# Side-chain swaps in a minibinder against a Rhodobacterales carrier domain

The binder covered a mostly helical face of its target, a carrier domain-containing protein from Rhodobacterales. Aliphatic and aromatic side chains formed the middle of this surface, and several acidic residues lay along its edge.

Target sequence: MANISYDDAYGVLKEIFEDLEDDLDSDGGELAADSKLIDLGMESISLVYLVSELQQHYGLGDALFRKMREEDKLLVDMSVGDIINSVVELGSKASA

Starting binder sequence: SSEARRRLRLLFRFIKKYGKEELKEFLLSVEDVDEEEVAREFKEFLISAIERYADKISREEFEKLIKAVKGMSAETLANYFEFFKLFSRQ

A model of the two together, with the target as the first chain:
Amino acid sequence: MANISYDDAYGVLKEIFEDLEDDLDSDGGELAADSKLIDLGMESISLVYLVSELQQHYGLGDALFRKMREEDKLLVDMSVGDIINSVVELGSKASA
Amino acid sequence: SSEARRRLRLLFRFIKKYGKEELKEFLLSVEDVDEEEVAREFKEFLISAIERYADKISREEFEKLIKAVKGMSAETLANYFEFFKLFSRQ
């Protein structure tokens, strides 16, 4: 897949959150771009799962992990939009 | 794909429920070594944790968890180790 759209990445992220729903302390929280991951019930283990699933789905290897590491952003500061934008940016760079 | 996703989700759910503190201690105890050694040590840690809590989970769940860990490549195991290490420091 040459490019990753925001809407496609949002849809994939939504599916992953639905898979995690029983394991989170958030009961149907809003997946708005400015929603903080911690407010949706995410923690370090859930975040690793989310990143891993996105990387596997889009064939990104470890690029999303590296991008997040370079940004040096704390888990408590991460939003849904941050994750989606990172995926979209990596998809742009992956195009031929 | 969906079966592999289910097994992976089950593994992370297991770690979240039973293995949090042990994972933190493991992450602090492992030296920065090459990818293959990290992967081997992490795989052994995960299998040992699953075995330690075998009486808390069904036999079917136990078998799925073991299969999930054994199905991971060394690269995948090392990447998960690095992800956990990064976010546990935060």

The 90-residue minibinder met this face mainly through helices 1 and 4. Every structure and outcome here was computed, and none came from a binding measurement. Each candidate was built on the current lead, at first the starting design, and compared with it.

## 1. R9V/R13N

On binder helix 1, Arg9 lay against target Asp19 and Tyr49 and hydrogen-bonded to the Asp19 backbone. Binder Arg13 formed a salt bridge with target Asp23. R9V/R13N was likely a major setback. No reliable bound arrangement emerged, so there were no new contacts to interpret. Removing two positive charges beside acidic residues was a plausible cause.

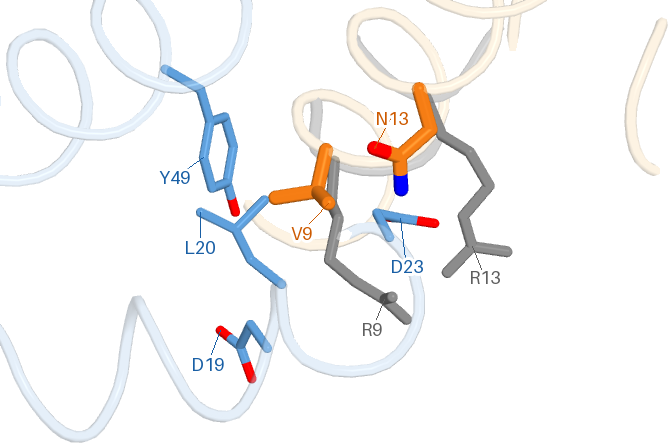
R9V/R13N laid onto the earlier pose, with old side chains gray, new ones orange, and target Asp19, Asp23 and Tyr49 blue. Dashes in these pictures mark polar contacts in a single prediction; the text goes by what most predictions agree on, which may be fewer bonds.

## 2. S58T

Ser58 sat in a binder loop with no consistent target contact. The predicted consequence of S58T was preserved binding, and the lead was unchanged. Threonine found no partner either, which probably explained why its extra methyl group mattered little.

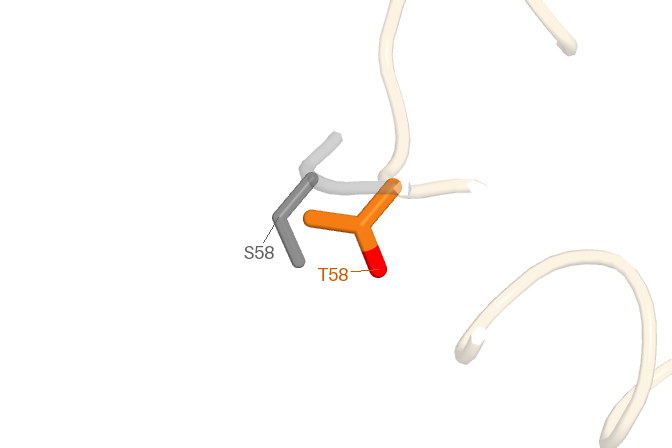
S58T, with no target residue near enough to draw.

## 3. F12I/F87S

Binder Phe12, on helix 1, rested on target Ile45, Val48 and Tyr49. Binder Phe87, on helix 4, covered target Ser44, Leu47 and Met78. Against the current lead, the variant's predicted binding was judged worse. It could not be placed on the target with confidence. Losing both rings probably removed too much hydrophobic surface.

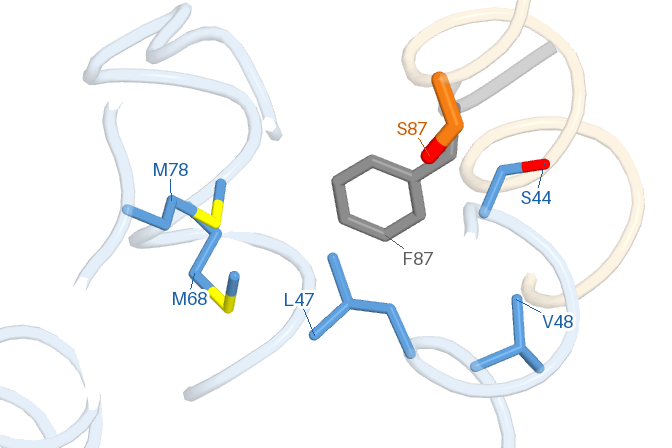
F87S with target Ser44, Leu47 and Met78.

## 4. F83M/F87W

On binder helix 4, Phe83 touched target Val48, Val51 and Phe65, while Phe87, one turn along, met target Ser44, Leu47 and Met78. F83M/F87W was likely a large improvement and became the current lead.

Trp87 kept the old contacts, added target Val48, Val51, Phe65, Met68, Leu74 and Leu75, and hydrogen-bonded to the backbone of target Lys73. Met83 retained only Phe65. Binder Arg89 gained a salt bridge to target Asp72, and binder Gln90 lost its hydrogen bond to target Leu75. The larger indole appeared to fill the hydrophobic patch better, perhaps with flexible methionine making room, but neither swap was tested alone.

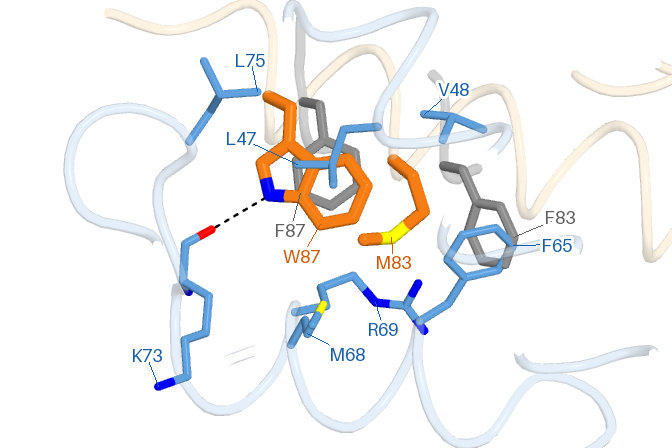
F83M/F87W with target Leu47, Phe65, Met68 and Lys73.

## 5. R5K

Arg5, on binder helix 1, formed a salt bridge with target Glu53. The computed consequence of R5K was essentially unchanged binding, and the swap was not kept. Lysine made the same bridge, suggesting that either positive side chain served.

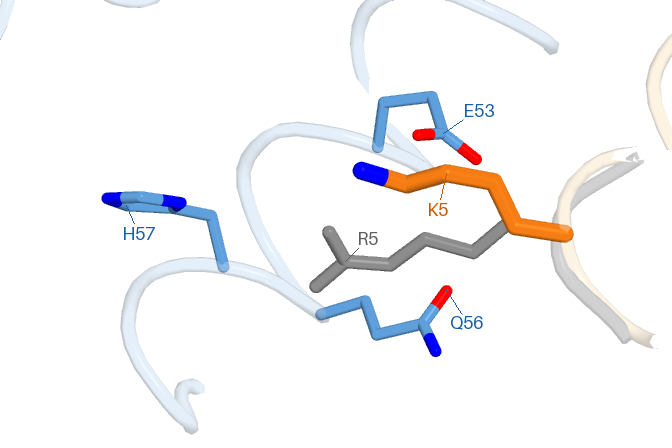
R5K with target Glu53, Gln56 and His57.

## 6. Y80V/S88L

Tyr80, on binder helix 4, contacted target Val48, Ser52 and Phe65, with a hydrogen bond to Ser52. Binder Ser88 grazed target Ser44. Compared with the current lead, the variant was predicted to bind less well.

Val80 only brushed Val48, whereas Leu88 settled against Ser44 and made a backbone hydrogen bond to it. Binder Arg9 also lost its hydrogen bond to target Asp19. The loss of tyrosine's reach and hydroxyl may have outweighed the gains.

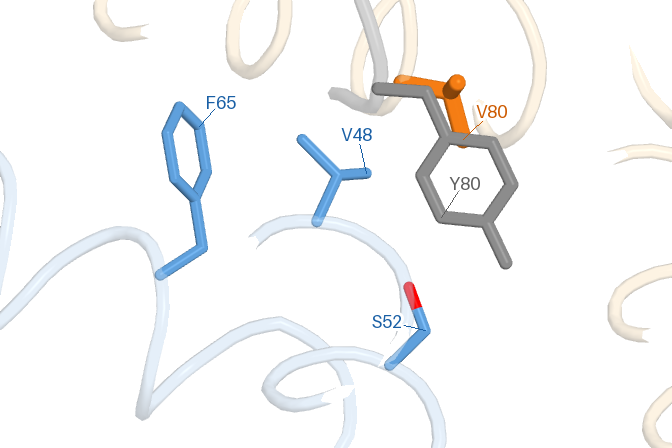
Y80V with target Val48, Ser52 and Phe65.

## 7. E75V

Glu75, on binder helix 4, lay near another negative charge, target Asp62. E75V was likely a wash and was left behind. Valine made no lasting target contact, and nearby packing showed both gains and losses. Any repulsion it relieved was apparently small or offset.

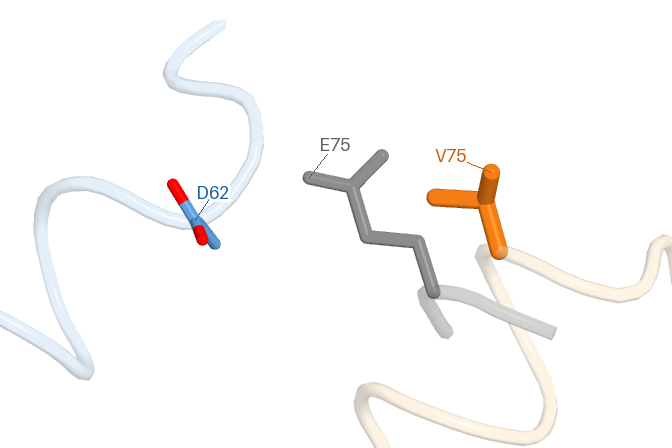
E75V with target Asp62.

## 8. R9V

Binder Arg9 still touched target Asp19 and Tyr49 and bonded to the Asp19 backbone. The predicted consequence of R9V alone was strengthened binding, and it joined F83M/F87W in the current lead.

Valine lost the hydrogen bond but kept both neighbours, and binder Met83 gained contact with target Val48 and Val51. A compact side chain may have supplied the packing with less flexibility to lose on binding. This pointed to R13N, or the combined loss of charge, as the problem in candidate 1, although helix 4 had changed since then.

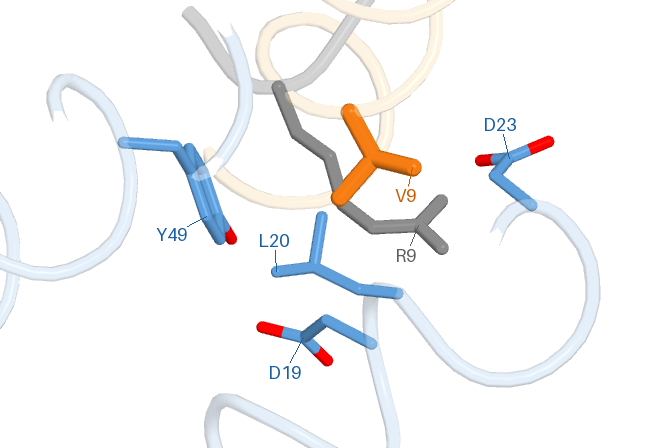
R9V with target Asp19, Leu20 and Tyr49.

## 9. M83Y/W87V

Binder Met83 now touched target Val48, Val51, Ser52 and Phe65, and binder Trp87 lay among target Ser44, Leu47, Val48, Val51, Phe65 and Met68. The variant's modelled binding was judged far worse than the current lead's.

Val87 reached only Ser44. Tyr83 took over the hydrophobic partners, including Leu47 and Met68, yet a ring at 83 apparently could not stand in for one at 87.

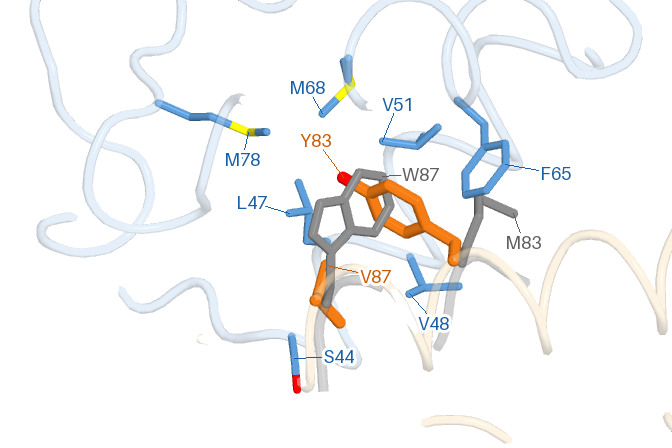
M83Y/W87V with target Ser44, Leu47, Phe65 and Met68.

## 10. K16E/Y80F

Lys16, on binder helix 1, formed a salt bridge with target Glu43, leaned on Ile45 and hydrogen-bonded to the Asp23 backbone. Binder Tyr80 touched target Val48 and hydrogen-bonded to Ser52. K16E/Y80F was likely a severe setback.

Glu16 put a negative charge beside Glu43, while Phe80 kept the packing without the hydrogen bond. New salt bridges from binder Arg13 and Lys20 did not compensate. Charge reversal seemed the larger fault, though the missing hydroxyl could have contributed.

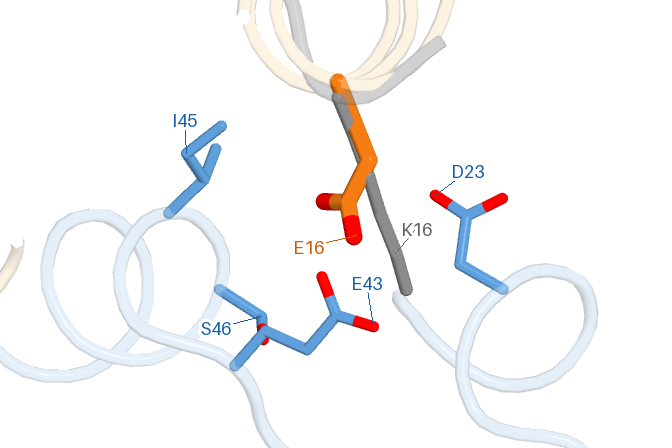
K16E with target Asp23, Glu43 and Ile45.

## 11. M83L/W87M

Binder Met83 and Trp87 shared the target patch around Val48, Val51 and Phe65. The expected consequence of M83L/W87M was greatly weakened binding. The prediction gave no trustworthy complex. Both replacements were hydrophobic, which suggested that this patch also demanded a particular size and shape.

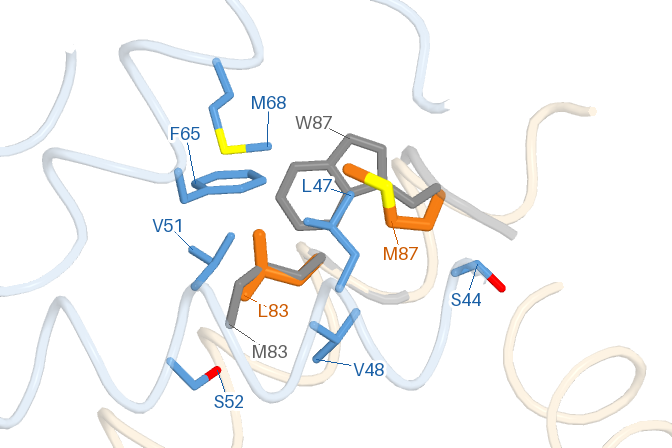
M83L/W87M with target Val48, Val51, Phe65 and Met68.

## 12. L8E/K16R

On binder helix 1, Leu8 skimmed target Tyr49 and Glu53, and Lys16 engaged target Asp23, Glu43 and Ile45. Set against the current lead, the variant was predicted to bind far worse.

Glu8 had no stable partner. Arg16 bridged to Asp23 instead of Glu43, and binder Phe12 lost contact with target Ile45. Either an added acid near the acidic edge or the redirected salt bridge could have been responsible.

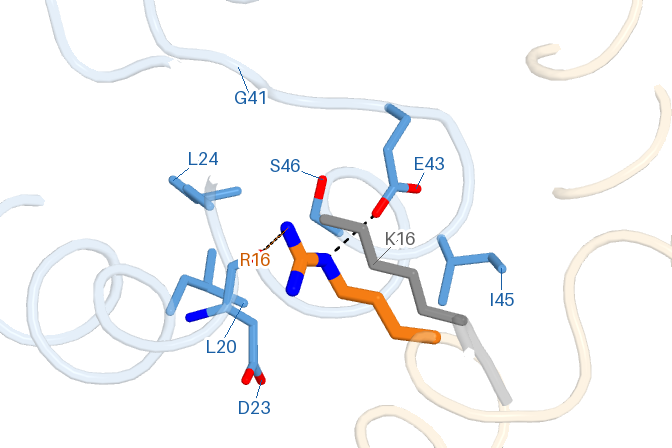
K16R with target Asp23, Glu43 and Ile45.

## 13. F12L/S88K

Binder Phe12 spanned target Ile45, Val48 and Tyr49, while binder Ser88 just reached target Ser44. F12L/S88K was likely a large step backward. Leu12 kept Ile45 and Tyr49 but lost Val48, and Lys88 remained marginal. Poorer hydrophobic coverage was a possible cause, though these modest changes did not explain the size of the drop.

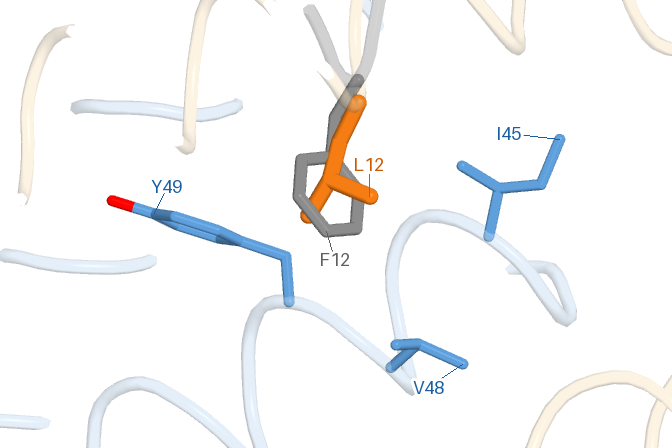
F12L with target Ile45, Val48 and Tyr49.

## 14. K16G

Binder Lys16 linked target Glu43, Ile45 and the Asp23 backbone. The computed consequence of K16G was sharply weakened binding. Glycine kept only a faint contact with Ile45. Binder Lys20 bridged to Glu43 instead, and binder Arg13 to target Asp22, without rescuing the candidate. This single swap isolated the importance of Lys16, probably through its contacts, although glycine also tends to destabilize helices.

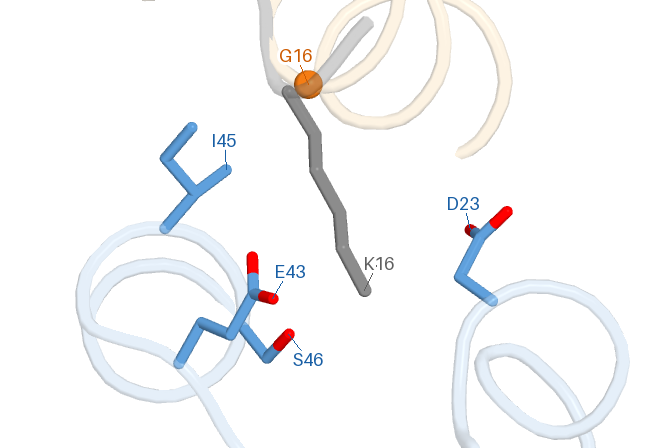
K16G with target Asp23, Glu43 and Ile45.

## 15. V33T/E82H

Val33 lay in a binder loop without a regular target partner, and Glu82, on binder helix 4, rested on target Phe65. The variant's predicted binding was judged far below the current lead's.

Thr33 remained unengaged, and His82 touched target Arg69 instead. Binder Met83 lost target Val51 and binder Leu86 lost Phe65, though other residues gained contact with that ring. These mixed shifts offered no clear explanation.

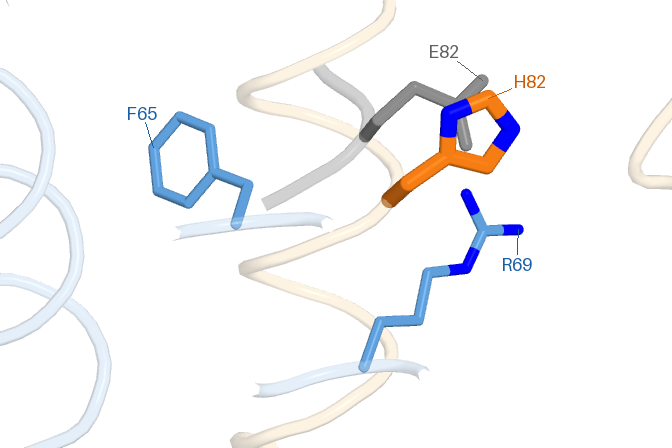
E82H with target Phe65 and Arg69.

## 16. N79D

Asn79, on binder helix 4, lightly touched target Asp62. N79D was likely a major setback. Aspartate, nearly the same shape as asparagine, placed a negative charge next to Asp62, making repulsion the probable cause.

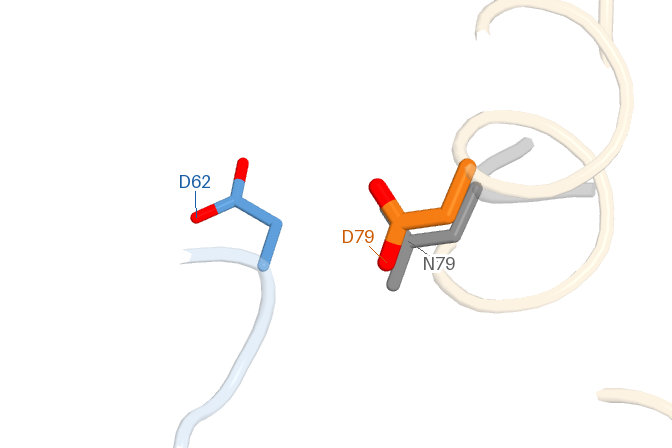
N79D with target Asp62.

## 17. F12S/K20D

On binder helix 1, Phe12 covered target Ile45, Val48 and Tyr49, and binder Lys20 also lay against Ile45. The modelled consequence of F12S/K20D was much weaker binding. Ser12 retained only Ile45, and Asp20 made no persistent contact. The pair probably suffered from losing nonpolar surface while adding negative charge opposite an acidic target.

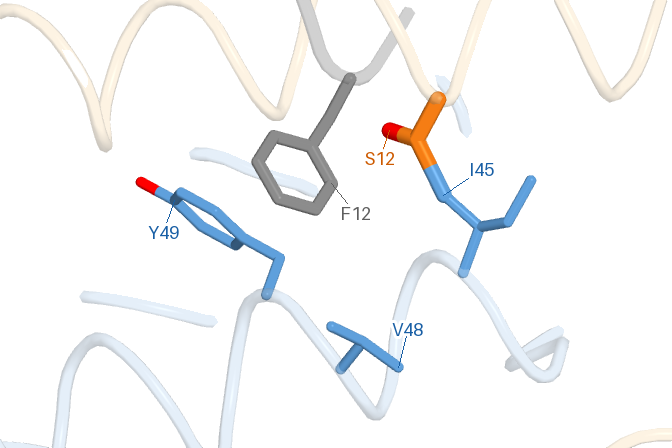
F12S with target Ile45, Val48 and Tyr49.

## 18. L8R/L86Y

Binder Leu8 scarcely reached target Tyr49 and Glu53, and Leu86, on binder helix 4, sat against target Phe65 and Arg69. Compared with the current lead, the variant was predicted to bind better, and both swaps were kept.

Arg8 formed a salt bridge with Glu53, which binder Arg5 gave up, and hydrogen-bonded to target Gln56. Tyr86 kept leucine's partners. Binder Trp87 lost target Ser44 and Val48 but regained its bond to the Lys73 backbone, and binder Arg13 bonded to the backbone of target Asp19. The new polar contacts, the broader ring or both may have helped.

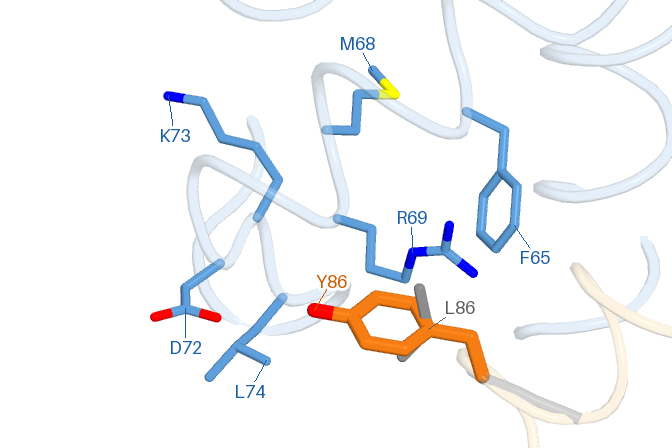
L86Y with target Phe65, Met68 and Arg69.

## The resulting design and the target's preferences

The best design carried L8R/R9V/F83M/L86Y/F87W. It was predicted to bind far better than the start, with a confidently modelled interface.

Final binder sequence: SSEARRRRVLLFRFIKKYGKEELKEFLLSVEDVDEEEVAREFKEFLISAIERYADKISREEFEKLIKAVKGMSAETLANYFEMFKYWSRQ

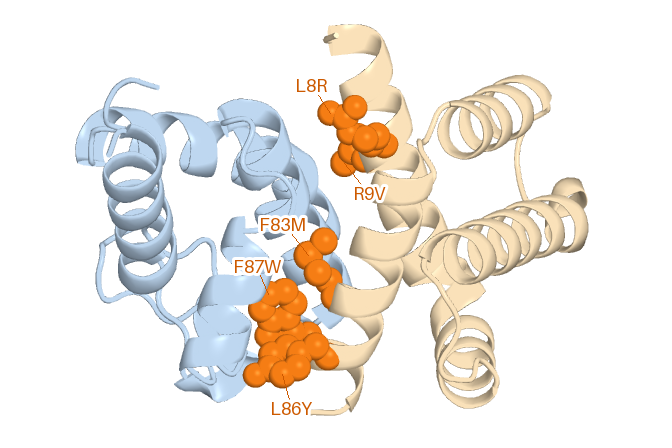
The final complex, with the target pale blue, the binder pale orange and side chains that differ from the start as orange spheres.

The predictions favored large aromatic side chains over the target's hydrophobic centre. Binder Trp87, paired with Met83, covered target Leu47, Val51, Phe65 and Met68, while binder Phe12 covered target Ile45, Val48 and Tyr49. Every candidate that shrank position 12 or 87 fared worse, as did both that replaced binder Tyr80 and its hydrogen bond to target Ser52, although each carried a second swap.

Along the acidic edge, they favored well-placed positive charges on the binder: most clearly Lys16 against target Glu43, and probably Arg13 against target Asp23. Binder Arg8, facing target Glu53, was favored together with Tyr86. Charge was not preferred everywhere, since compact valine outdid arginine at position 9. The changes to avoid were shrinking the aromatic anchors, replacing Lys16, and adding acids beside the target's own, especially at binder position 79 next to target Asp62.